The binder, an antibody Fv, covered a patch of short strands and adjoining loops on a PASTA domain-containing protein from Mycobacterium. This surface mixed acidic side chains with prolines, valines and a tyrosine.

Target sequence: MPDLIGQNAGPVEDRLKGLGITNIELSSANPEYKSVWVASNWTVVSTDPPPGCSINAHHQVVVYVTK

Starting design: VH: EVKLQESGGGLVQPGGSLKLSCATSGFTFSDYTMYWVRQTPEKRLEWVAYISEEEGNTYYPDTVKGRFTISRDNAKNTLYLQMSRLKSEDTAMYYCARADLSRLLEYWGQGTTVTVSS VL: DIVLTQSPSSLSASLGDTITITCHASQNIYVLLSWYQQKPGNIPKLLIYKADNLQTGVPSRFSGSGSGTGFTLTISSLQPEDIATYYCQQFLTYPRTFGGGTKLEIK

Predicted starting complex, target first:
Amino acid sequence: MPDLIGQNAGPVEDRLKGLGITNIELSSANPEYKSVWVASNWTVVSTDPPPGCSINAHHQVVVYVTK
Amino acid sequence: EVKLQESGGGLVQPGGSLKLSCATSGFTFSDYTMYWVRQTPEKRLEWVAYISEEEGNTYYPDTVKGRFTISRDNAKNTLYLQMSRLKSEDTAMYYCARADLSRLLEYWGQGTTVTVSS
Amino acid sequence: DIVLTQSPSSLSASLGDTITITCHASQNIYVLLSWYQQKPGNIPKLLIYKADNLQTGVPSRFSGSGSGTGFTLTISSLQPEDIATYYCQQFLTYPRTFGGGTKLEIK
Repeated sequence: MPDLIGQNAGPVEDRLKGLGITNIELSSANPEYKSVWVASNWTVVSTDPPPGCSINAHHQVVVYVTK
Repeated sequence: EVKLQESGGGLVQPGGSLKLSCATSGFTFSDYTMYWVRQTPEKRLEWVAYISEEEGNTYYPDTVKGRFTISRDNAKNTLYLQMSRLKSEDTAMYYCARADLSRLLEYWGQGTTVTVSS
Repeated sequence: DIVLTQSPSSLSASLGDTITITCHASQNIYVLLSWYQQKPGNIPKLLIYKADNLQTGVPSRFSGSGSGTGFTLTISSLQPEDIATYYCQQFLTYPRTFGGGTKLEIK
């Protein structure tokens, strides 16, 4: 799992797909917005699995983002 | 129905060892990250160990790092916690838990009690 | 490590009351906080995810709010089955940490 924290969320989904991960969720950590509509407006604050963890194509990767 | 059942707890002298087991059923065990969480006699909750769906990724807080080893046997749908060099502060109820999509603990076992006393 | 400080540590209230429990985080955790309920003799159960999202099957008299470092769990119209200890838990970073708990008793 790459360290995505602090990066713009726009390219994140494509980068993870390039690693073979197909089950990806962008989840808002911002209290003002329940959904992430335009990823390039958002910044990564946390990931699950955490950075450095092995990633599995079956497992969902959750990327928590704010703006 | 998701079921988790811990076993292997008991009374141990300081410096002793125990191996806890967590039998699972009702879900595809190999797809899930698993935790061990303990509850002290003072009712404090402490996360104790993390294991990814693969056995290669484990994490521990500093309080147990080097003394506890989490492992899993995906063929047997069983999670383990090997505890060594036990201290009185390790006295607790030990739960296994399934870490769901949000890394939250929706499913817990009933717990097994570990008492470290001379 | 992120420290979560719950307040109060215990409280006693009457049926039908509305009560609030607070959780303070030692650093900004955005909305990455959950609430758990542990009834006497039972295992903990997840109530609220990401500060204000009720878990399926949780009564609507439970609600959560807050962000950053300050969070609140509110229980309205207290029922006898609400006798429990309530815990907050952060999931921004490892190690995962819990608040010290708030014990609720009903008169």

HC and LC denote the binder's heavy and light chains, each numbered sequentially. At the start, the HC lay against target C53, S54, H59 and Q60, the LC covered A29, P31, V45 and Y64, and both chains reached D48 and P50. All structures and effects on binding were computed, and none was measured. Each mutant was made from the best design so far, the incumbent, and compared with it.

## Mutant 1

L to K at HC position 101, with V to I at LC position 31, left the modelled interaction about the same. The lysine kept the leucine's contact with target Q60 and added a salt bridge to E25. The isoleucine still touched target A29 and P31, but the backbone hydrogen bond to A29 was gone. Gains and losses may have cancelled, and neither edit was kept.

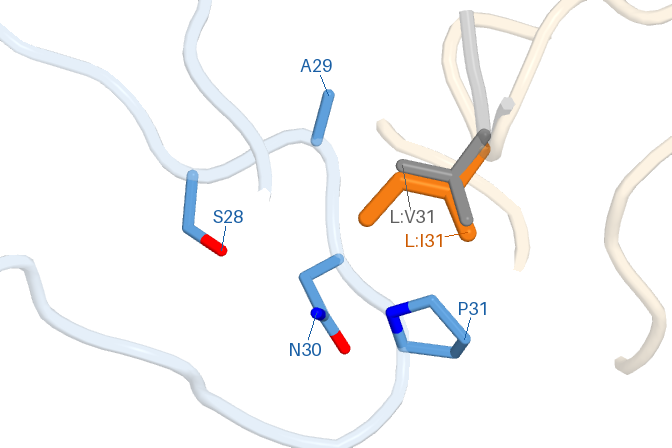
V to I at LC position 31 beside target A29 and P31, with the old side chain gray, the new one orange and the target blue. Here and below, any dashes link polar atoms that lie close in one sampled model; the text goes by what most predictions agree on, which may be fewer bonds.

## Mutant 2

The calculation disfavored R to D at HC position 103 together with Y to G at LC position 49. The arginine had formed a salt bridge with target D48, while the tyrosine had no steady contact. The mutant could not be placed reliably, possibly because an aspartate there would repel D48.

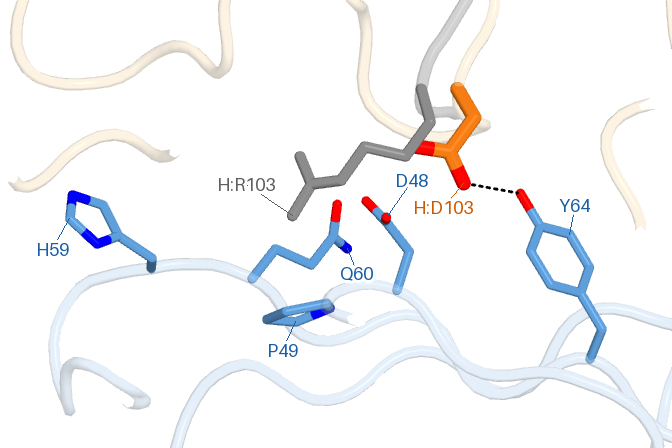
R to D at HC position 103, near target D48 and Q60.

## Mutant 3

Four HC edits came together: N to S at position 57, L to K at 101, S to R at 102 and L to G at 104. The modelled interaction got stronger, and this became the incumbent.

HC K101 now lay along target D48, Q60 and V62, hydrogen bonding to the Q60 backbone and, through its own backbone, to Y64. HC R102 formed a salt bridge with target E25, where the serine had only grazed D48 and Y64. HC S57 bonded to the target S54 backbone, and HC G104, like the leucine before it, made no steady contact. HC R103 lost its salt bridge to target D48, so that pairing appeared dispensable. No edit could be credited alone.

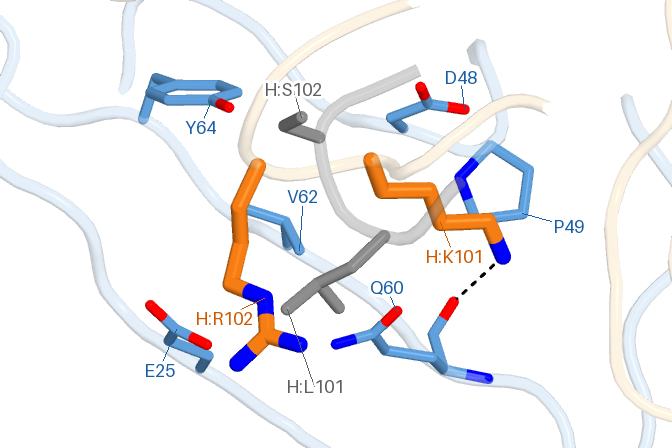
L to K at HC position 101 and S to R at 102, with target E25, D48, Q60, V62 and Y64.

## Mutant 4

In the HC, Y to K at position 50 and K to R at 101 were predicted to be harmful. No dependable pose emerged. Removing the ring that rested on target P50 and C53 may have mattered, or arginine's broad tip may have fitted poorly between D48, Q60 and V62.

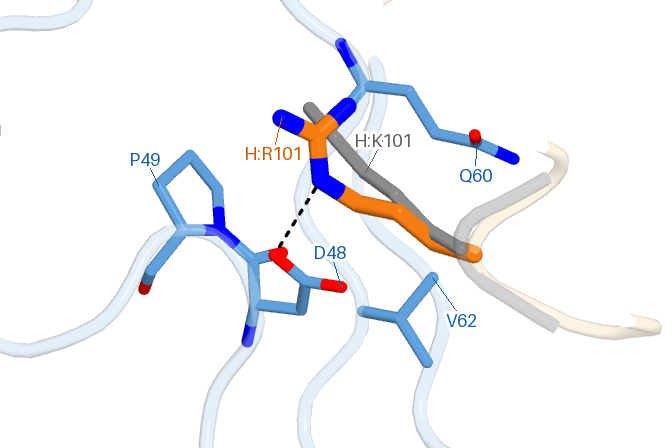
K to R at HC position 101, among target D48, Q60 and V62.

## Mutant 5

With L to K at LC position 32 and Y to N at LC position 94, the modelled interaction got far weaker. The leucine had sat against target A29 and Y64, and the tyrosine against P50. The mutant's placement was uncertain, but both edits put polar groups at largely nonpolar contacts, a plausible cost.

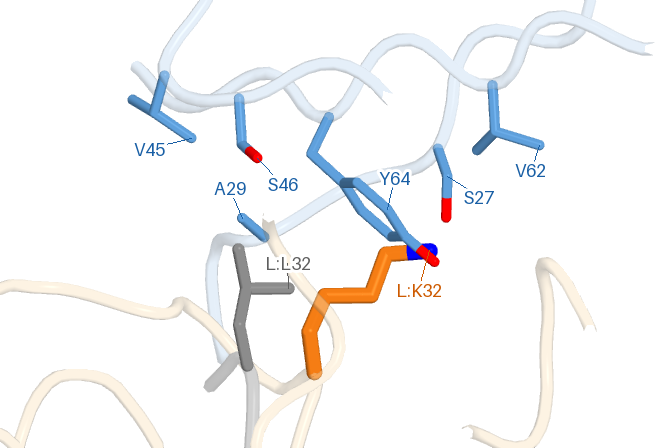
L to K at LC position 32, laid onto the earlier design's pose near target A29 and Y64.

## Mutant 6

This mutant carried Y to W at HC position 50, E to N at HC 53, R to D at HC 102 and F to Y at LC 91. It was disfavored by the calculation.

HC D102 hydrogen bonded to target S27, but put a negative charge beside E25 where a salt bridge had been, a likely penalty. HC N53 gained a bond to target N56 while losing those to H59 and Q60, and HC K101 slipped off D48 and V62. The tryptophan added contact with target P49, and LC Y91 stayed on Y64.

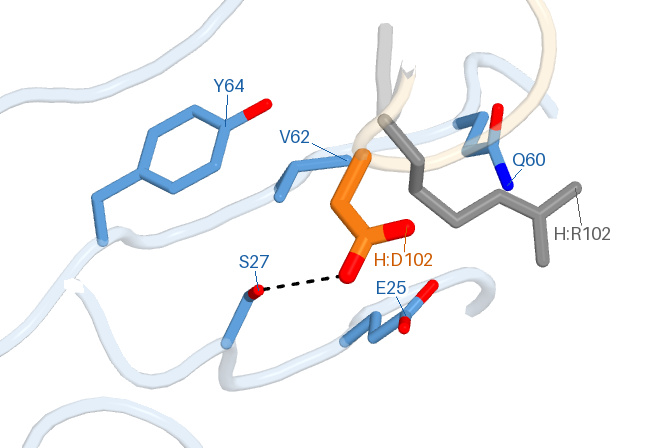
R to D at HC position 102, near target E25, S27 and Y64.

## Mutant 7

E to P at HC position 54 and Y to T at LC position 30 weakened the modelled interaction. HC 54 only skimmed the target before and after. The LC tyrosine had spanned target A29, V45 and T66, whereas threonine reached only A29, so lost coverage seemed the likelier cause.

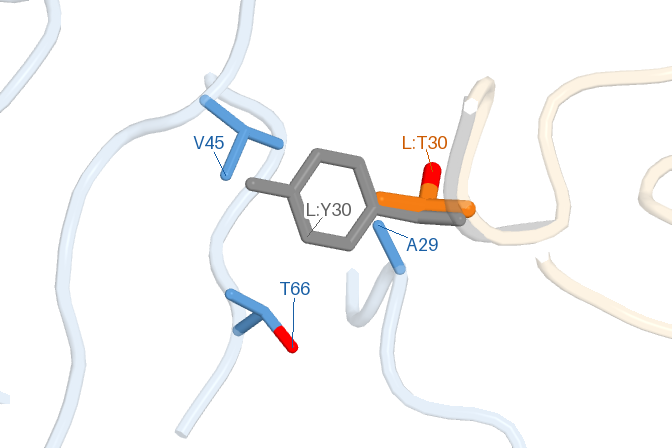
Y to T at LC position 30, with target A29, V45 and T66.

## Mutant 8

Next came S to N at HC position 57, K to L at HC 101, R to K at HC 102 and F to Y at LC 91. The set was predicted to be harmful, and its pose was unresolved. Leucine could not supply the lysine's side-chain bond to the target Q60 backbone, though the other edits may have contributed.

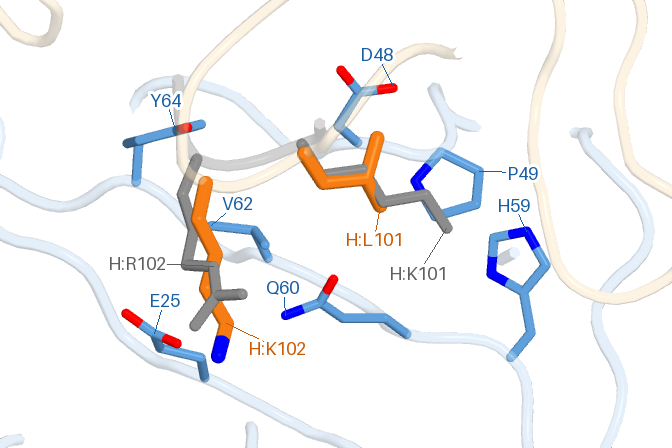
K to L at HC position 101 and R to K at 102, near target E25, D48 and Q60.

## Mutant 9

The calculation favored S to T at HC position 52 with R to L at HC position 102, and both were carried forward. Leucine gave up the salt bridge to target E25 but lay against E25 and V62, suggesting that nonpolar packing could serve in place of charge. The threonine, like the serine, only brushed the target. Elsewhere, HC Y50 gained a hydrogen bond to target D48, and HC E54 settled against H59.

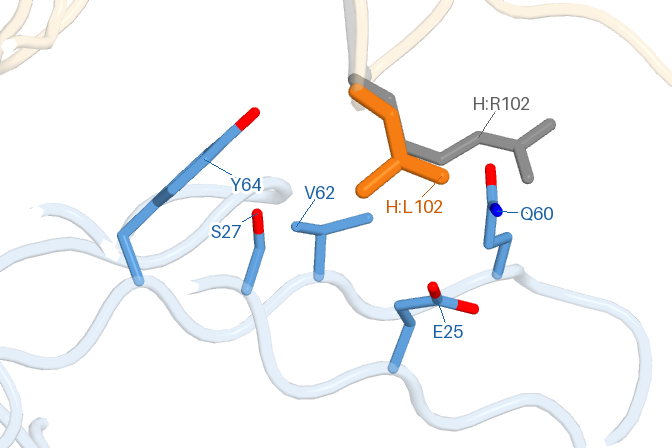
R to L at HC position 102, beside target E25 and V62.

## Mutant 10

T to S at HC position 52, K to I at HC 101, L to K at HC 102 and D to S at LC 52 were predicted to be very harmful. No trustworthy pose was found. The edits removed the lysine that bonded to target Q60, the leucine on V62 and the aspartate paired with K34, and any of these losses could have counted.

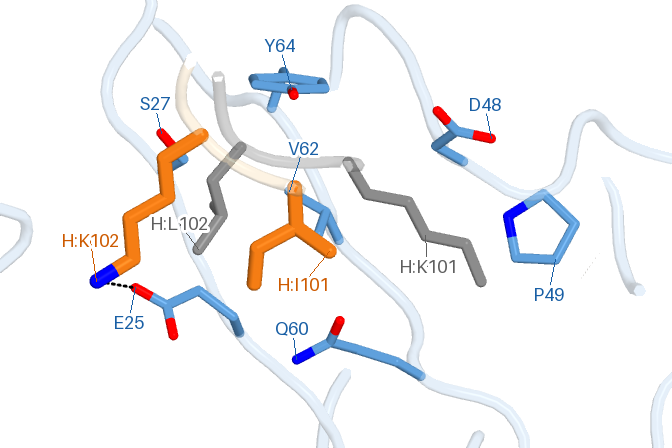
K to I at HC position 101 and L to K at 102, with target E25, D48, Q60 and V62.

## Mutant 11

K to P at HC position 101, paired with F to Y at LC position 91, was strongly disfavored by the calculation. Proline still touched target D48, Q60 and V62, but the bond to the Q60 backbone vanished. HC E53 also lost its bonds to target H59 and Q60, and HC Y50 its bond to D48. Since LC 91 stayed on target Y64, the lysine's loss was the likelier cause, and simply filling its site seemed insufficient.

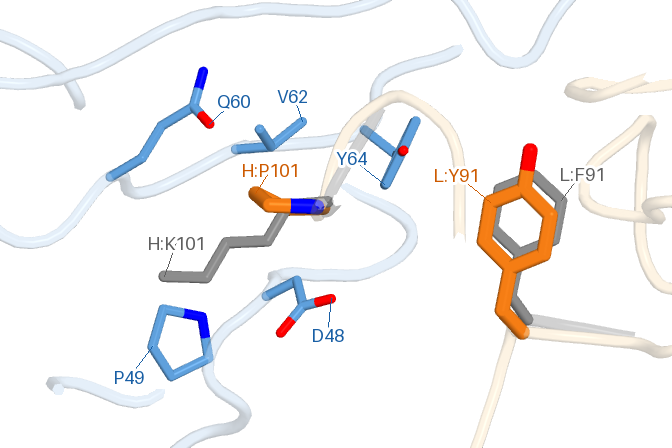
K to P at HC position 101 and F to Y at LC position 91, with target D48, Q60, V62 and Y64.

## Mutant 12

After T to S at HC position 52 and K to V at HC position 101, the modelled interaction was much weaker. The pose was unreliable. Serine at 52 had been present in earlier incumbents, so suspicion fell on the valine, which lacks lysine's reach and its charged tip near target D48 and Q60.

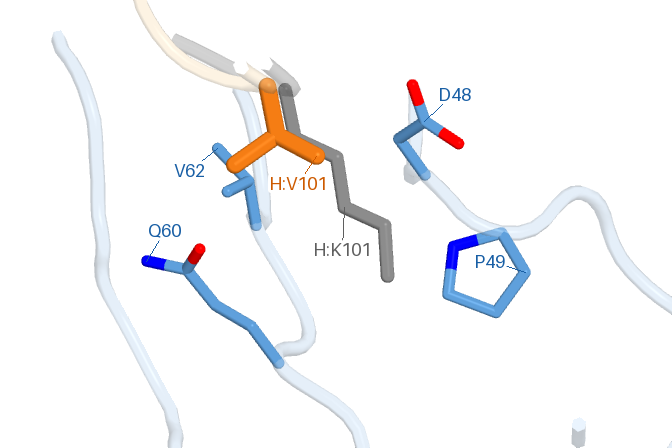
K to V at HC position 101, near target D48, Q60 and V62.

## Mutant 13

Y to K at HC position 50, L to P at HC 102, Y to L at LC 30 and L to F at LC 92 were together predicted to be very harmful. The old residues had engaged target D48, E25 and V62, and the patch around V45. With so much altered and no credible pose, the cause could not be located.

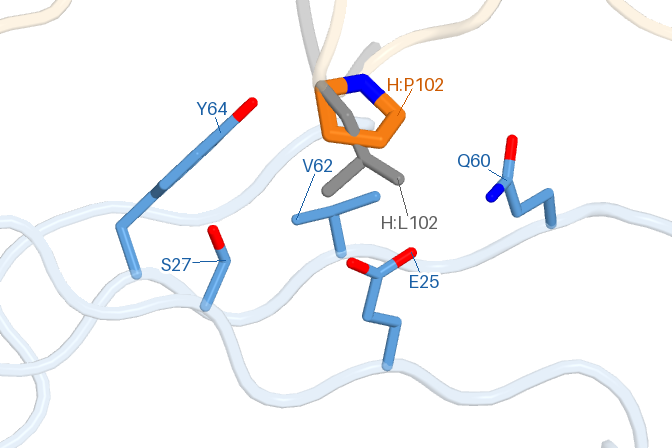
L to P at HC position 102, near target E25 and V62.

## Mutant 14

The edits were E to P at HC position 53, S to G at HC 57, Y to H at LC 30 and V to M at LC 31. The calculation heavily disfavored them.

HC P53 lost the bonds to target H59 and Q60, HC G57 lost the bond to S54, and HC K101 lost its bonds to Q60 and Y64. LC H30 held only target V45. The methionine added contact with target N30, apparently too little to compensate.

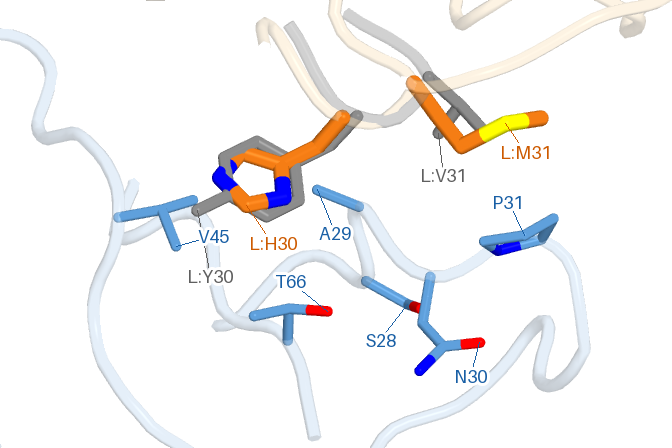
V to M at LC position 31 and Y to H at 30, with target A29, N30, P31 and V45.

## Mutant 15

Y to R at HC position 59 and V to I at LC position 31 were predicted to be helpful, giving a new incumbent. The tyrosine no longer had a steady contact, whereas arginine lay on target P50 and hydrogen bonded to the P51 backbone. The isoleucine again touched target A29 and P31 without the backbone bond. It had been part of an earlier neutral pair, so the arginine seemed the likelier contributor.

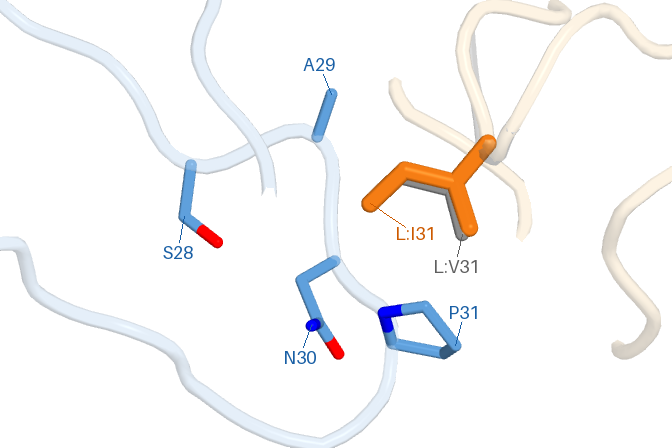
V to I at LC position 31, against target A29 and P31.

## Mutant 16

In the LC, F to Y at position 91 and Y to F at 94 strengthened the modelled interaction, and both were kept. The rings stayed on target Y64 and P50 respectively, so the contacts did not explain the gain. The tyrosine edit had also appeared in disfavored mutants, a reminder that a group's outcome need not apply to each member.

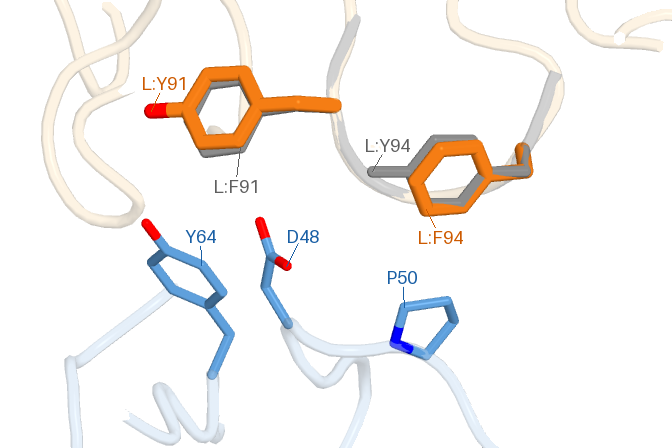
F to Y at LC position 91 and Y to F at 94, with target D48, P50 and Y64.

## The final design

Mutant 16 was the best overall, with a confidently modelled interface and predicted binding far better than the starting design's.

Final sequence: VH: EVKLQESGGGLVQPGGSLKLSCATSGFTFSDYTMYWVRQTPEKRLEWVAYITEEEGSTRYPDTVKGRFTISRDNAKNTLYLQMSRLKSEDTAMYYCARADKLRGLEYWGQGTTVTVSS VL: DIVLTQSPSSLSASLGDTITITCHASQNIYILLSWYQQKPGNIPKLLIYKADNLQTGVPSRFSGSGSGTGFTLTISSLQPEDIATYYCQQYLTFPRTFGGGTKLEIK

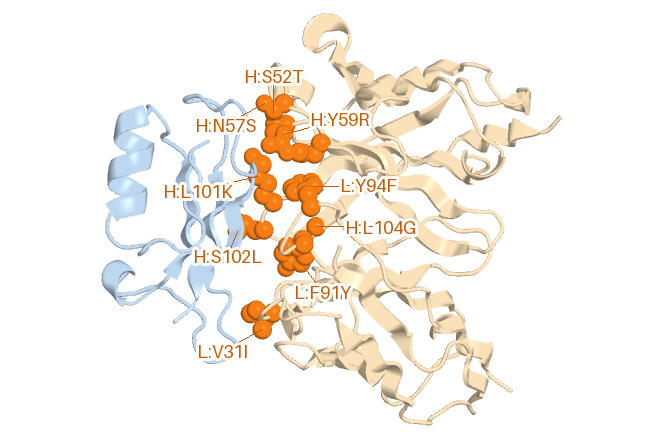
The whole final complex, with the target pale blue, the binder pale orange and side chains that differ from the start as orange spheres.

The predictions favored lysine at HC 101, lying across target D48 and V62 and bonding to the Q60 backbone. Every mutant that replaced it fared worse, though each carried other edits. Next to it, the target's E25 and V62 accepted leucine at HC 102, and arginine had also served. HC E53, S57 and R59 supplied hydrogen bonds along the target's P51 to Q60 loop, while HC Y50 and LC R96 engaged D48.

On the LC, the predictions favored a large ring at 30 across target A29, V45 and T66, nonpolar side chains at 31 and 32, and aromatics at 91 and 94 on Y64 and P50. LC D52 remained paired with target K34. The changes to avoid, all inferred from combined edits, were acidic side chains facing target E25 or D48, smaller residues at LC 30, polar replacements at LC 32 and 94, and prolines where HC 53 and 101 made their hydrogen bonds.